# Antibody Fv variants against a Tenebrionidae chitin-binding type-2 domain-containing protein

Target sequence: MKILVHLVLVFALLHQTWGLNCVAPGVFKEPRDPTCKKYYTCTLVLGMYYLKSSSECGTMQRFNPTTQKCDLTSICIDSFCDNQLPLATLPDPNALNPACRQTYIQCVGITNQYPVIEQCAAGCC

Starting Fv, numbered sequentially along each chain: VH: DVQLKQSGPGLVQPSQSLSITCTVSGFSLTDYRVHWVRQSPGKGLEWLGVIRGKVEPLYNAAFISRLTISKDNSKSQVFFKMNSLQANDTGIYYCGRTQFYRPIAYWGQGTSVTVSS VL: DIQMTQTTSSLSASLGDRVTISCRASQDIDGFLNWYQQKPDGTVKLLIYYADELDSGVPSRFSGSGSGTDYSLTISNLEQEDIATYFCQQNHDSPYTFGGGTKLEIK

Computed backbone of the complex, before any changes:
Amino acid sequence: MKILVHLVLVFALLHQTWGLNCVAPGVFKEPRDPTCKKYYTCTLVLGMYYLKSSSECGTMQRFNPTTQKCDLTSICIDSFCDNQLPLATLPDPNALNPACRQTYIQCVGITNQYPVIEQCAAGCC
Amino acid sequence: DVQLKQSGPGLVQPSQSLSITCTVSGFSLTDYRVHWVRQSPGKGLEWLGVIRGKVEPLYNAAFISRLTISKDNSKSQVFFKMNSLQANDTGIYYCGRTQFYRPIAYWGQGTSVTVSS
Amino acid sequence: DIQMTQTTSSLSASLGDRVTISCRASQDIDGFLNWYQQKPDGTVKLLIYYADELDSGVPSRFSGSGSGTDYSLTISNLEQEDIATYFCQQNHDSPYTFGGGTKLEIK
Repeated sequence: MKILVHLVLVFALLHQTWGLNCVAPGVFKEPRDPTCKKYYTCTLVLGMYYLKSSSECGTMQRFNPTTQKCDLTSICIDSFCDNQLPLATLPDPNALNPACRQTYIQCVGITNQYPVIEQCAAGCC
Repeated sequence: DVQLKQSGPGLVQPSQSLSITCTVSGFSLTDYRVHWVRQSPGKGLEWLGVIRGKVEPLYNAAFISRLTISKDNSKSQVFFKMNSLQANDTGIYYCGRTQFYRPIAYWGQGTSVTVSS
Repeated sequence: DIQMTQTTSSLSASLGDRVTISCRASQDIDGFLNWYQQKPDGTVKLLIYYADELDSGVPSRFSGSGSGTDYSLTISNLEQEDIATYFCQQNHDSPYTFGGGTKLEIK
């Protein structure tokens, strides 16, 4: 819990200061994209730097930030943090098991919050 | 077990201040958020504000000019102070804790407040 | 601010009945709808969050449904302990607003 809480806060702050800059390897939803089609991939190169590549889902598809894939059934969460309290946490509507969610929405940003999918520290949350 | 126990005066004169202490047990105030909600005959249930971990409290804009929420983590106490009470501030005042991304799952017993001249 | 409307302010039913309480939002709230139970002594309990998720320890005779602007709470097999006032609340937009409540009484 304590280590995870600190990591979440550091991650949120880095997103606020660098916007779309890569801070970890992975595949991520483009922030503030109402179509929910855009995503970016962060690849660690030579152990030192990230390459960022931007992509867009195909026709009729949305990027599912929970599964990190484009699909036809993803619920678009782009607006879910617009009027939330700062750093709000919300249930992930794309969680594979709603009775035992392993992911949640973390709202990040200083003035205009956007949703980021985070893993629960242990088991269901 | 998670508990929130409230104390404070029940009768307040007009234009005076209301102070309520919410004493919590079963969790740390550094880890969880505590909300305040009131219930009045005229307006029903209203969300008033929240105090969180190590950051400043947030208030409903309608109350921000006269409401202060603070805490003492070592005493497990959250303090609610509202100034300039009027008759329409009569009601039941609750503190409550959220459960992570769940809304207010644990409620205090409520503090009945009457504002009369 | 998002207005939450519970058009039925009180409702009477018999033990064992199936009861449905409605709640409407003034705009789409994307399922961010919660249900609370307030007992006659003033104690308040969370029943359901995110429209249809039962909170821990809530009996399975309670269920929630709805989407968009229209939501409902259903109590199957009504029991004496279910005498209470039921409030909906949205947590889509701050300030988080409540419905006016529906008082449930047993005949």

All structures and outcomes here come from computation, not from measurements of binding.

## Heavy L58N

Heavy L58, in CDR-H2, rests against target L85 and P86. Versus the starting sequence, the L58N variant is probably the stronger binder, and it becomes the parent sequence for further swaps. Asparagine touches the same residues, so the contacts do not explain the gain, though they suggest that leucine's hydrophobic bulk is unnecessary here.

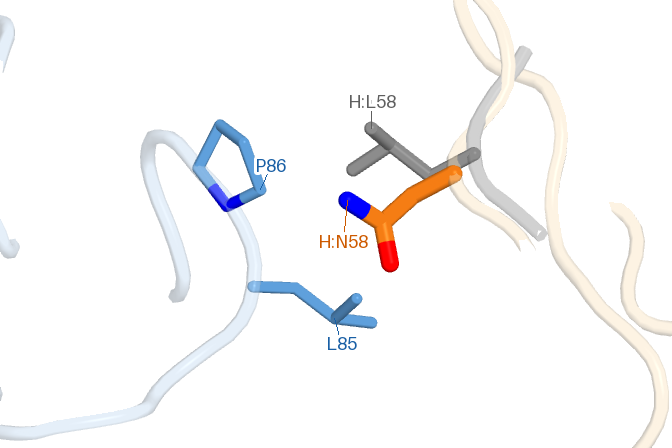
Heavy L58N beside target L85 and P86, with the old side chain gray, the new one orange and the target residues blue. Each close-up shows one of several predicted models, with close polar atoms joined by dashes; a bond that most other predictions lack is treated as absent in the text.

## Heavy F100Y/light E53R

Heavy F100, in CDR-H3, lies against target T89, Y104 and C125, while light E53, in CDR-L2, forms a salt bridge with target R101. The variant is predicted to bind more tightly than the parent sequence, and both swaps are carried forward.

Heavy Y100 keeps the Y104 and C125 contacts, reaches target C120, and hydrogen bonds to the backbone of target A121 and, through its own backbone, to T89. Light R53 bonds to the backbone of target D92 and lies against R101 despite their like charges. Elsewhere, heavy R33 gains a bond to target T89 and light Y49 meets target P91, while heavy V50 and Y101 lose touch with target L85 and T89, respectively. The added hydrogen bonds may outweigh the lost salt bridge, but neither swap can be credited alone.

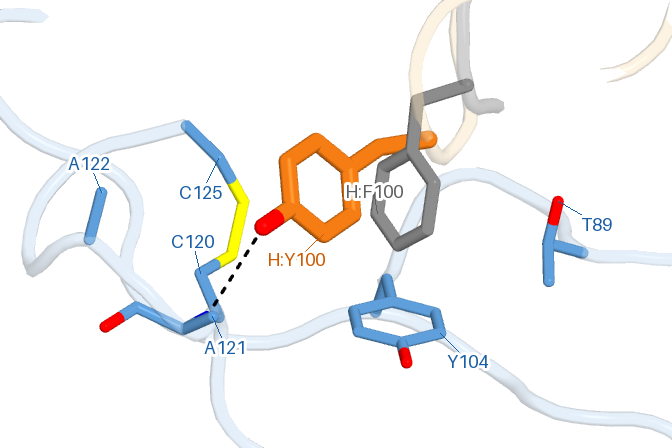
Heavy F100Y with target T89, Y104, C120, A121, A122 and C125.

## Light F32Y

Light F32, in CDR-L1, sits against target F80, L90 and P91. The F32Y variant binds the target far worse, probably, and the parent sequence stands. No reliable complex is modelled. Tyrosine adds only a hydroxyl, which may be crowded or lack a polar partner in this hydrophobic patch.

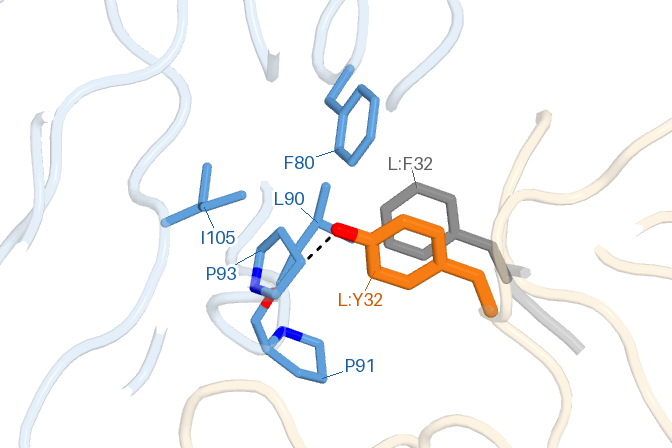
Light F32Y with target F80, L90, P91, P93 and I105.

## Light Y96L

Light Y96, in CDR-L3, hydrogen bonds to target Q84 and touches L85. The predicted interaction suffers greatly with Y96L, and the swap is dropped. The variant finds no dependable position on the target, plausibly because leucine offers neither the ring's flat surface nor its hydrogen-bonding hydroxyl.

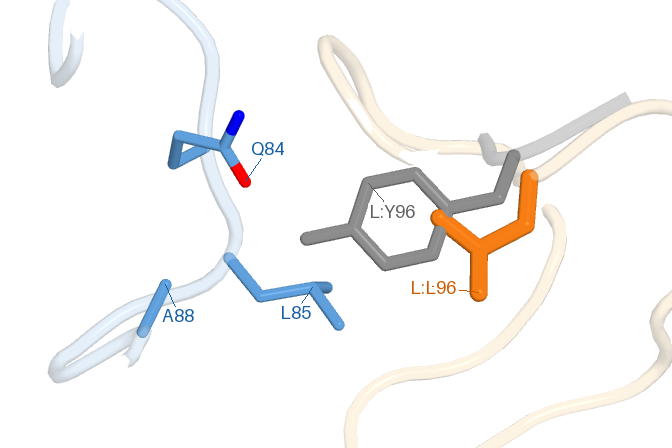
Light Y96L, overlaid on the parent sequence's pose, with target Q84, L85 and A88.

## Light H92M/Y96R

Both light residues bond to target Q84, H92 through its backbone and Y96 while also touching target L85. With H92M/Y96R in place, the binder is expected to fall far short of the parent sequence, which is retained. Its placement is uncertain. Methionine could in principle keep a backbone bond, so suspicion falls on the charged, flexible arginine beside target L85, although neither swap is tested alone.

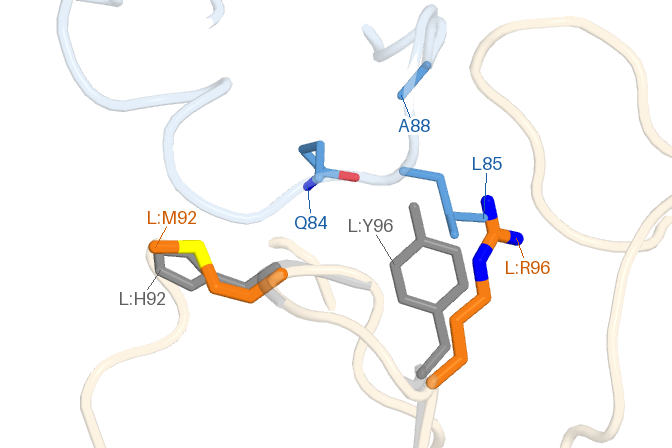
Light H92M/Y96R, overlaid on the parent sequence's pose, with target Q84, L85 and A88.

## Light F32Y/R53E

Light F32 covers target F80, L90 and P91, and light R53 contacts target R101 and the D92 backbone. Versus the parent sequence, this variant is probably a much weaker binder, and it is set aside. No trustworthy pose emerges. Restoring the glutamate that once paired with target R101 does not offset F32Y, which could account for the loss by itself.

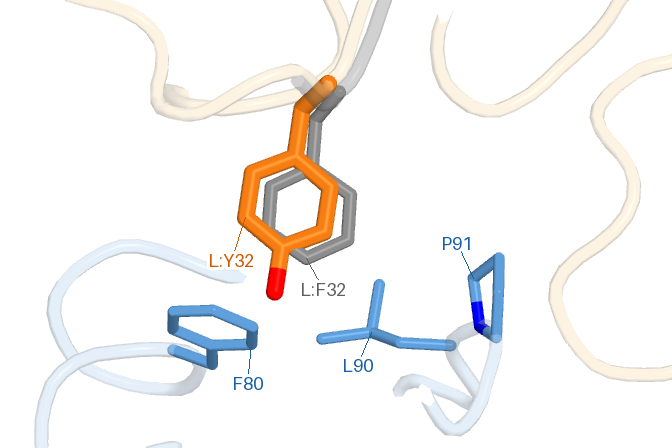
Light F32Y, overlaid on the parent sequence's pose, with target F80, L90 and P91.

## Heavy D31N/N58L

Heavy D31, in CDR-H1, has no lasting contact with the target, whereas heavy N58 touches target L85 and P86. The variant is predicted to bind far more weakly, leaving the parent sequence unchanged.

Heavy N31 makes no lasting contact either, and L58 meets the same residues as asparagine. Heavy R33 trades its bond to target T89 for one to the P86 backbone. The result agrees with the earlier preference for asparagine over leucine, but the contacts hardly explain its size, and D31N may contribute.

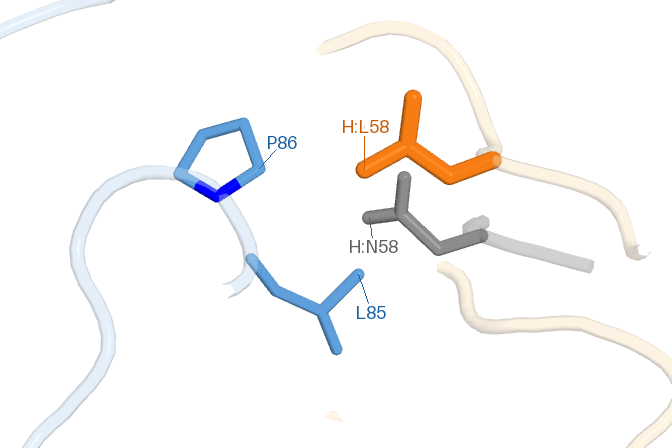
Heavy N58L with target L85 and P86.

## Heavy N58V/light S94D

Heavy N58 adjoins target L85 and P86. Light S94, in CDR-L3, also touches L85 and shares a backbone-to-backbone hydrogen bond with target N83. This variant probably binds much worse, and neither swap is kept. The complex cannot be modelled with confidence. Aspartate may bring an unwelcome charge against target L85, or valine may suit heavy position 58 poorly; the two effects cannot be separated.

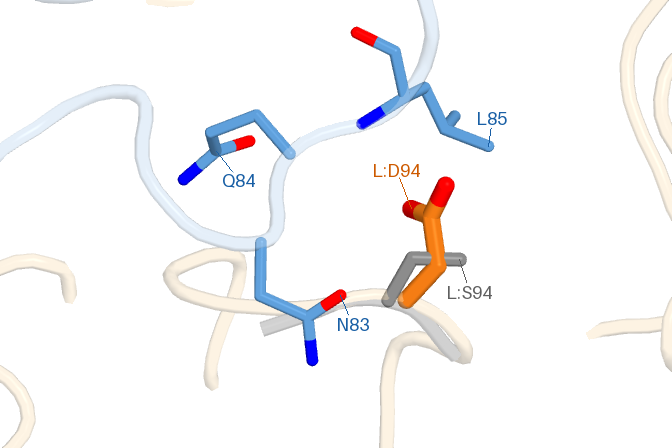
Light S94D, overlaid on the parent sequence's pose, with target N83, Q84 and L85.

## Heavy Y101I/light Y50G

Heavy Y101, in CDR-H3, spans target L90, P91, Y104 and C125 and bonds to the C125 backbone. Light Y50, in CDR-L2, leans on target P91 and P93. The modelled interaction suffers severely, so the parent sequence remains. No clear binding mode appears. Aromatic rings stack well on prolines, and removing both probably strips much of the cover from target P91, though each swap's share is unknown.

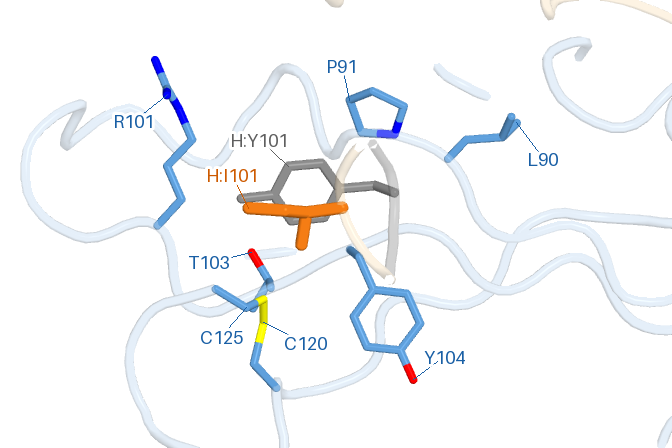
Heavy Y101I, overlaid on the parent sequence's pose, with target L90, P91, R101, T103, Y104, C120 and C125.

## Light F32L

Light F32 presents its ring to target F80, L90 and P91. With F32L in place, the binder is predicted to underperform the parent sequence, and phenylalanine stays. Leucine only grazes target Q84, L90 and P91 and loses F80, while light Y96 gains a bond to the target L85 backbone. The milder loss than with tyrosine suggests that this patch prefers a nonpolar side chain, ideally one broad enough to fill it.

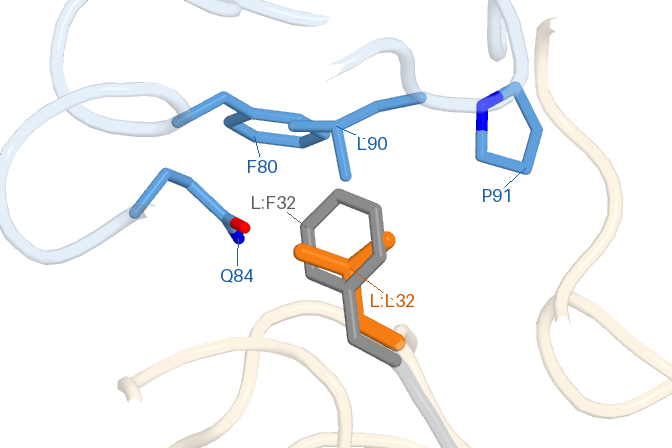
Light F32L with target F80, Q84, L90 and P91.

## Light F32Y/Y96F

Light F32 contacts target F80, L90 and P91, and light Y96 engages target Q84 and L85. Versus the parent sequence, the variant is probably far weaker, and it is discarded. Its pose is unresolved. Phenylalanine cannot form the side-chain bond to target Q84, but F32Y alone does similar harm, so the value of the Y96 hydroxyl remains open.

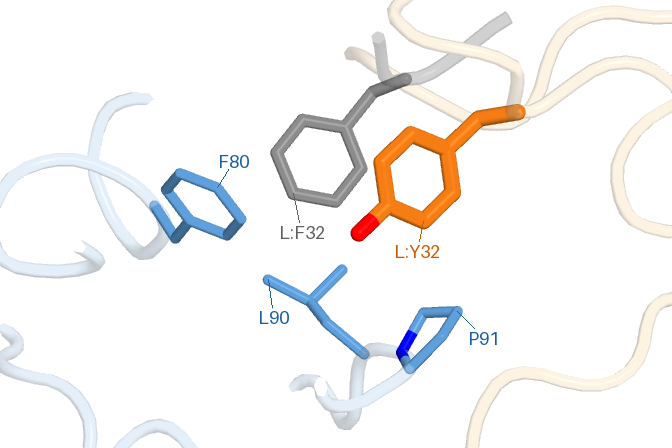
Light F32Y with target F80, L90 and P91.

## Light F32L/Y96G

These swaps replace the light F32 ring at target F80, L90 and P91 and the light Y96 ring at target Q84 and L85. Predicted binding is much weaker, and the parent sequence is kept. Unlike F32L alone, the pair yields no credible complex. Y96G therefore seems to add damage, perhaps by leaving a cavity and loosening CDR-L3.

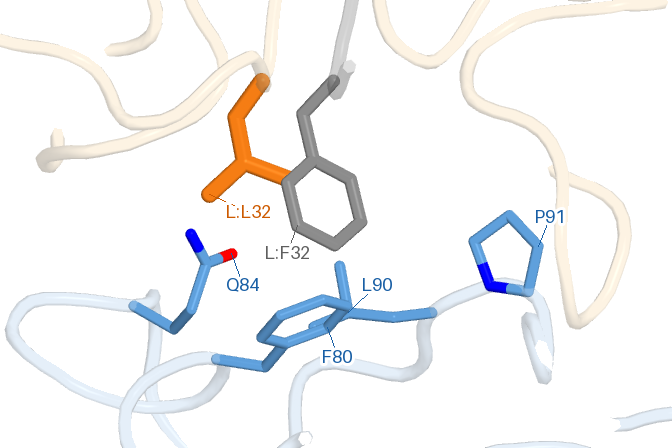
Light F32L with target F80, Q84, L90 and P91.

## Heavy R33G/light Y49K

Heavy R33, in CDR-H1, hydrogen bonds to target T89 and the L87 backbone, and light Y49, in the framework, touches target P91. The variant probably binds far worse and is not carried forward. It has no well-defined pose. Glycine cannot supply arginine's bonds, and lysine is a poor substitute for a ring against proline, so either swap could be responsible.

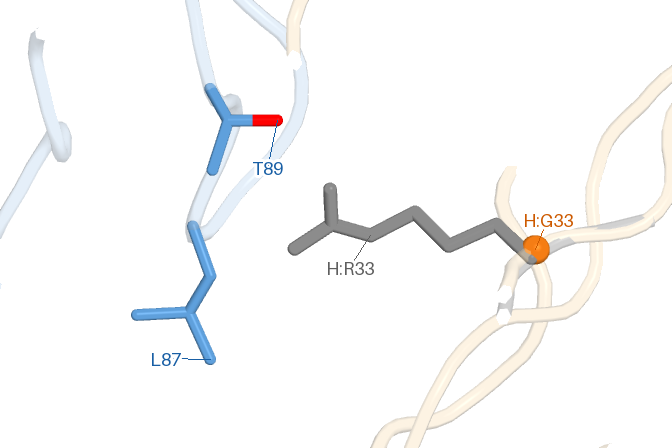
Heavy R33G, overlaid on the parent sequence's pose, with target L87 and T89.

## Heavy N58T/light D93A

Heavy N58 touches target L85 and P86, while light D93, in CDR-L3, rests on target N83 and hydrogen bonds to it. The predicted interaction benefits, and both swaps enter the parent sequence.

Heavy T58 keeps only the L85 contact, light A93 merely brushes target N83 and Q84, and heavy V50 regains target L85. The smaller side chains may let this target loop settle more comfortably, but the contacts give no clear explanation, and neither swap is isolated.

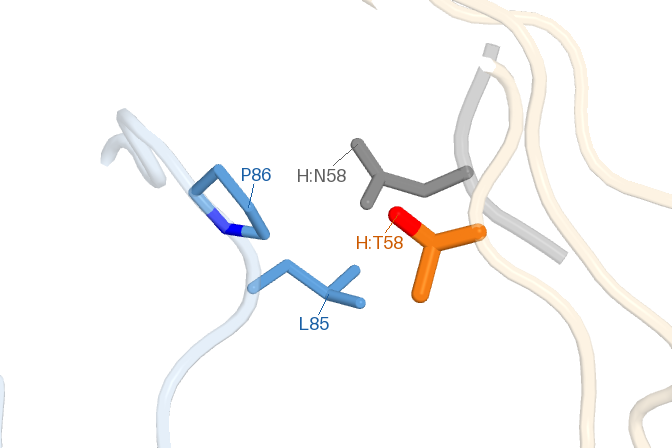
Heavy N58T with target L85 and P86.

## The resulting design

The best design carries heavy L58T/F100Y and light E53R/D93A. Its interface is modelled with confidence, and it is predicted to bind far better than the starting Fv.

Final sequence: VH: DVQLKQSGPGLVQPSQSLSITCTVSGFSLTDYRVHWVRQSPGKGLEWLGVIRGKVEPTYNAAFISRLTISKDNSKSQVFFKMNSLQANDTGIYYCGRTQYYRPIAYWGQGTSVTVSS VL: DIQMTQTTSSLSASLGDRVTISCRASQDIDGFLNWYQQKPDGTVKLLIYYADRLDSGVPSRFSGSGSGTDYSLTISNLEQEDIATYFCQQNHASPYTFGGGTKLEIK

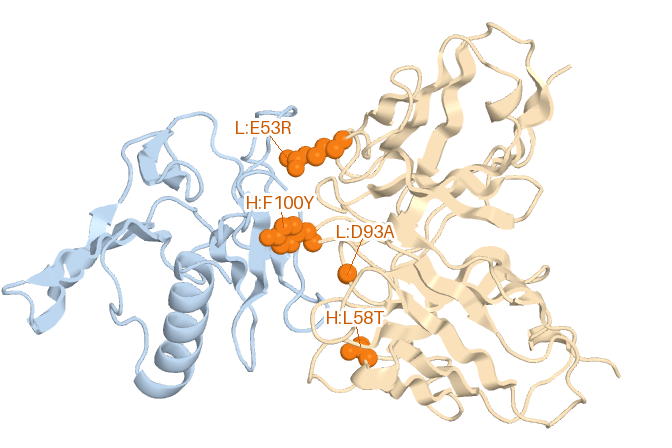
The final complex, with the target pale blue, the binder pale orange and side chains that differ from the start as orange spheres.

## What the target asks of a binder

The predictions favor aromatic cover for the target's hydrophobic, proline-rich surface. The clearest case is light F32 against target F80, L90 and P91, where tyrosine and leucine both fare worse. Heavy Y100 and Y101 cover target Y104 and C125 and bond to the target backbone, while light Y49 and Y50 meet target P91, although the evidence for these comes from paired swaps.

Around target N83 to L87, the predictions favor keeping light Y96, the backbone bonds of light N91, H92 and S94, and heavy R33. Heavy W47 and V50 adjoin target L85, as does heavy position 58, where a compact polar residue, asparagine or threonine, appears preferable. Light position 93 tolerates alanine, and light position 53 accepts arginine despite target R101 nearby.

The changes to avoid, on these predictions, are a hydroxyl at light position 32, loss of the interface's aromatic rings and, less certainly, removal of heavy R33 or new charges beside target L85.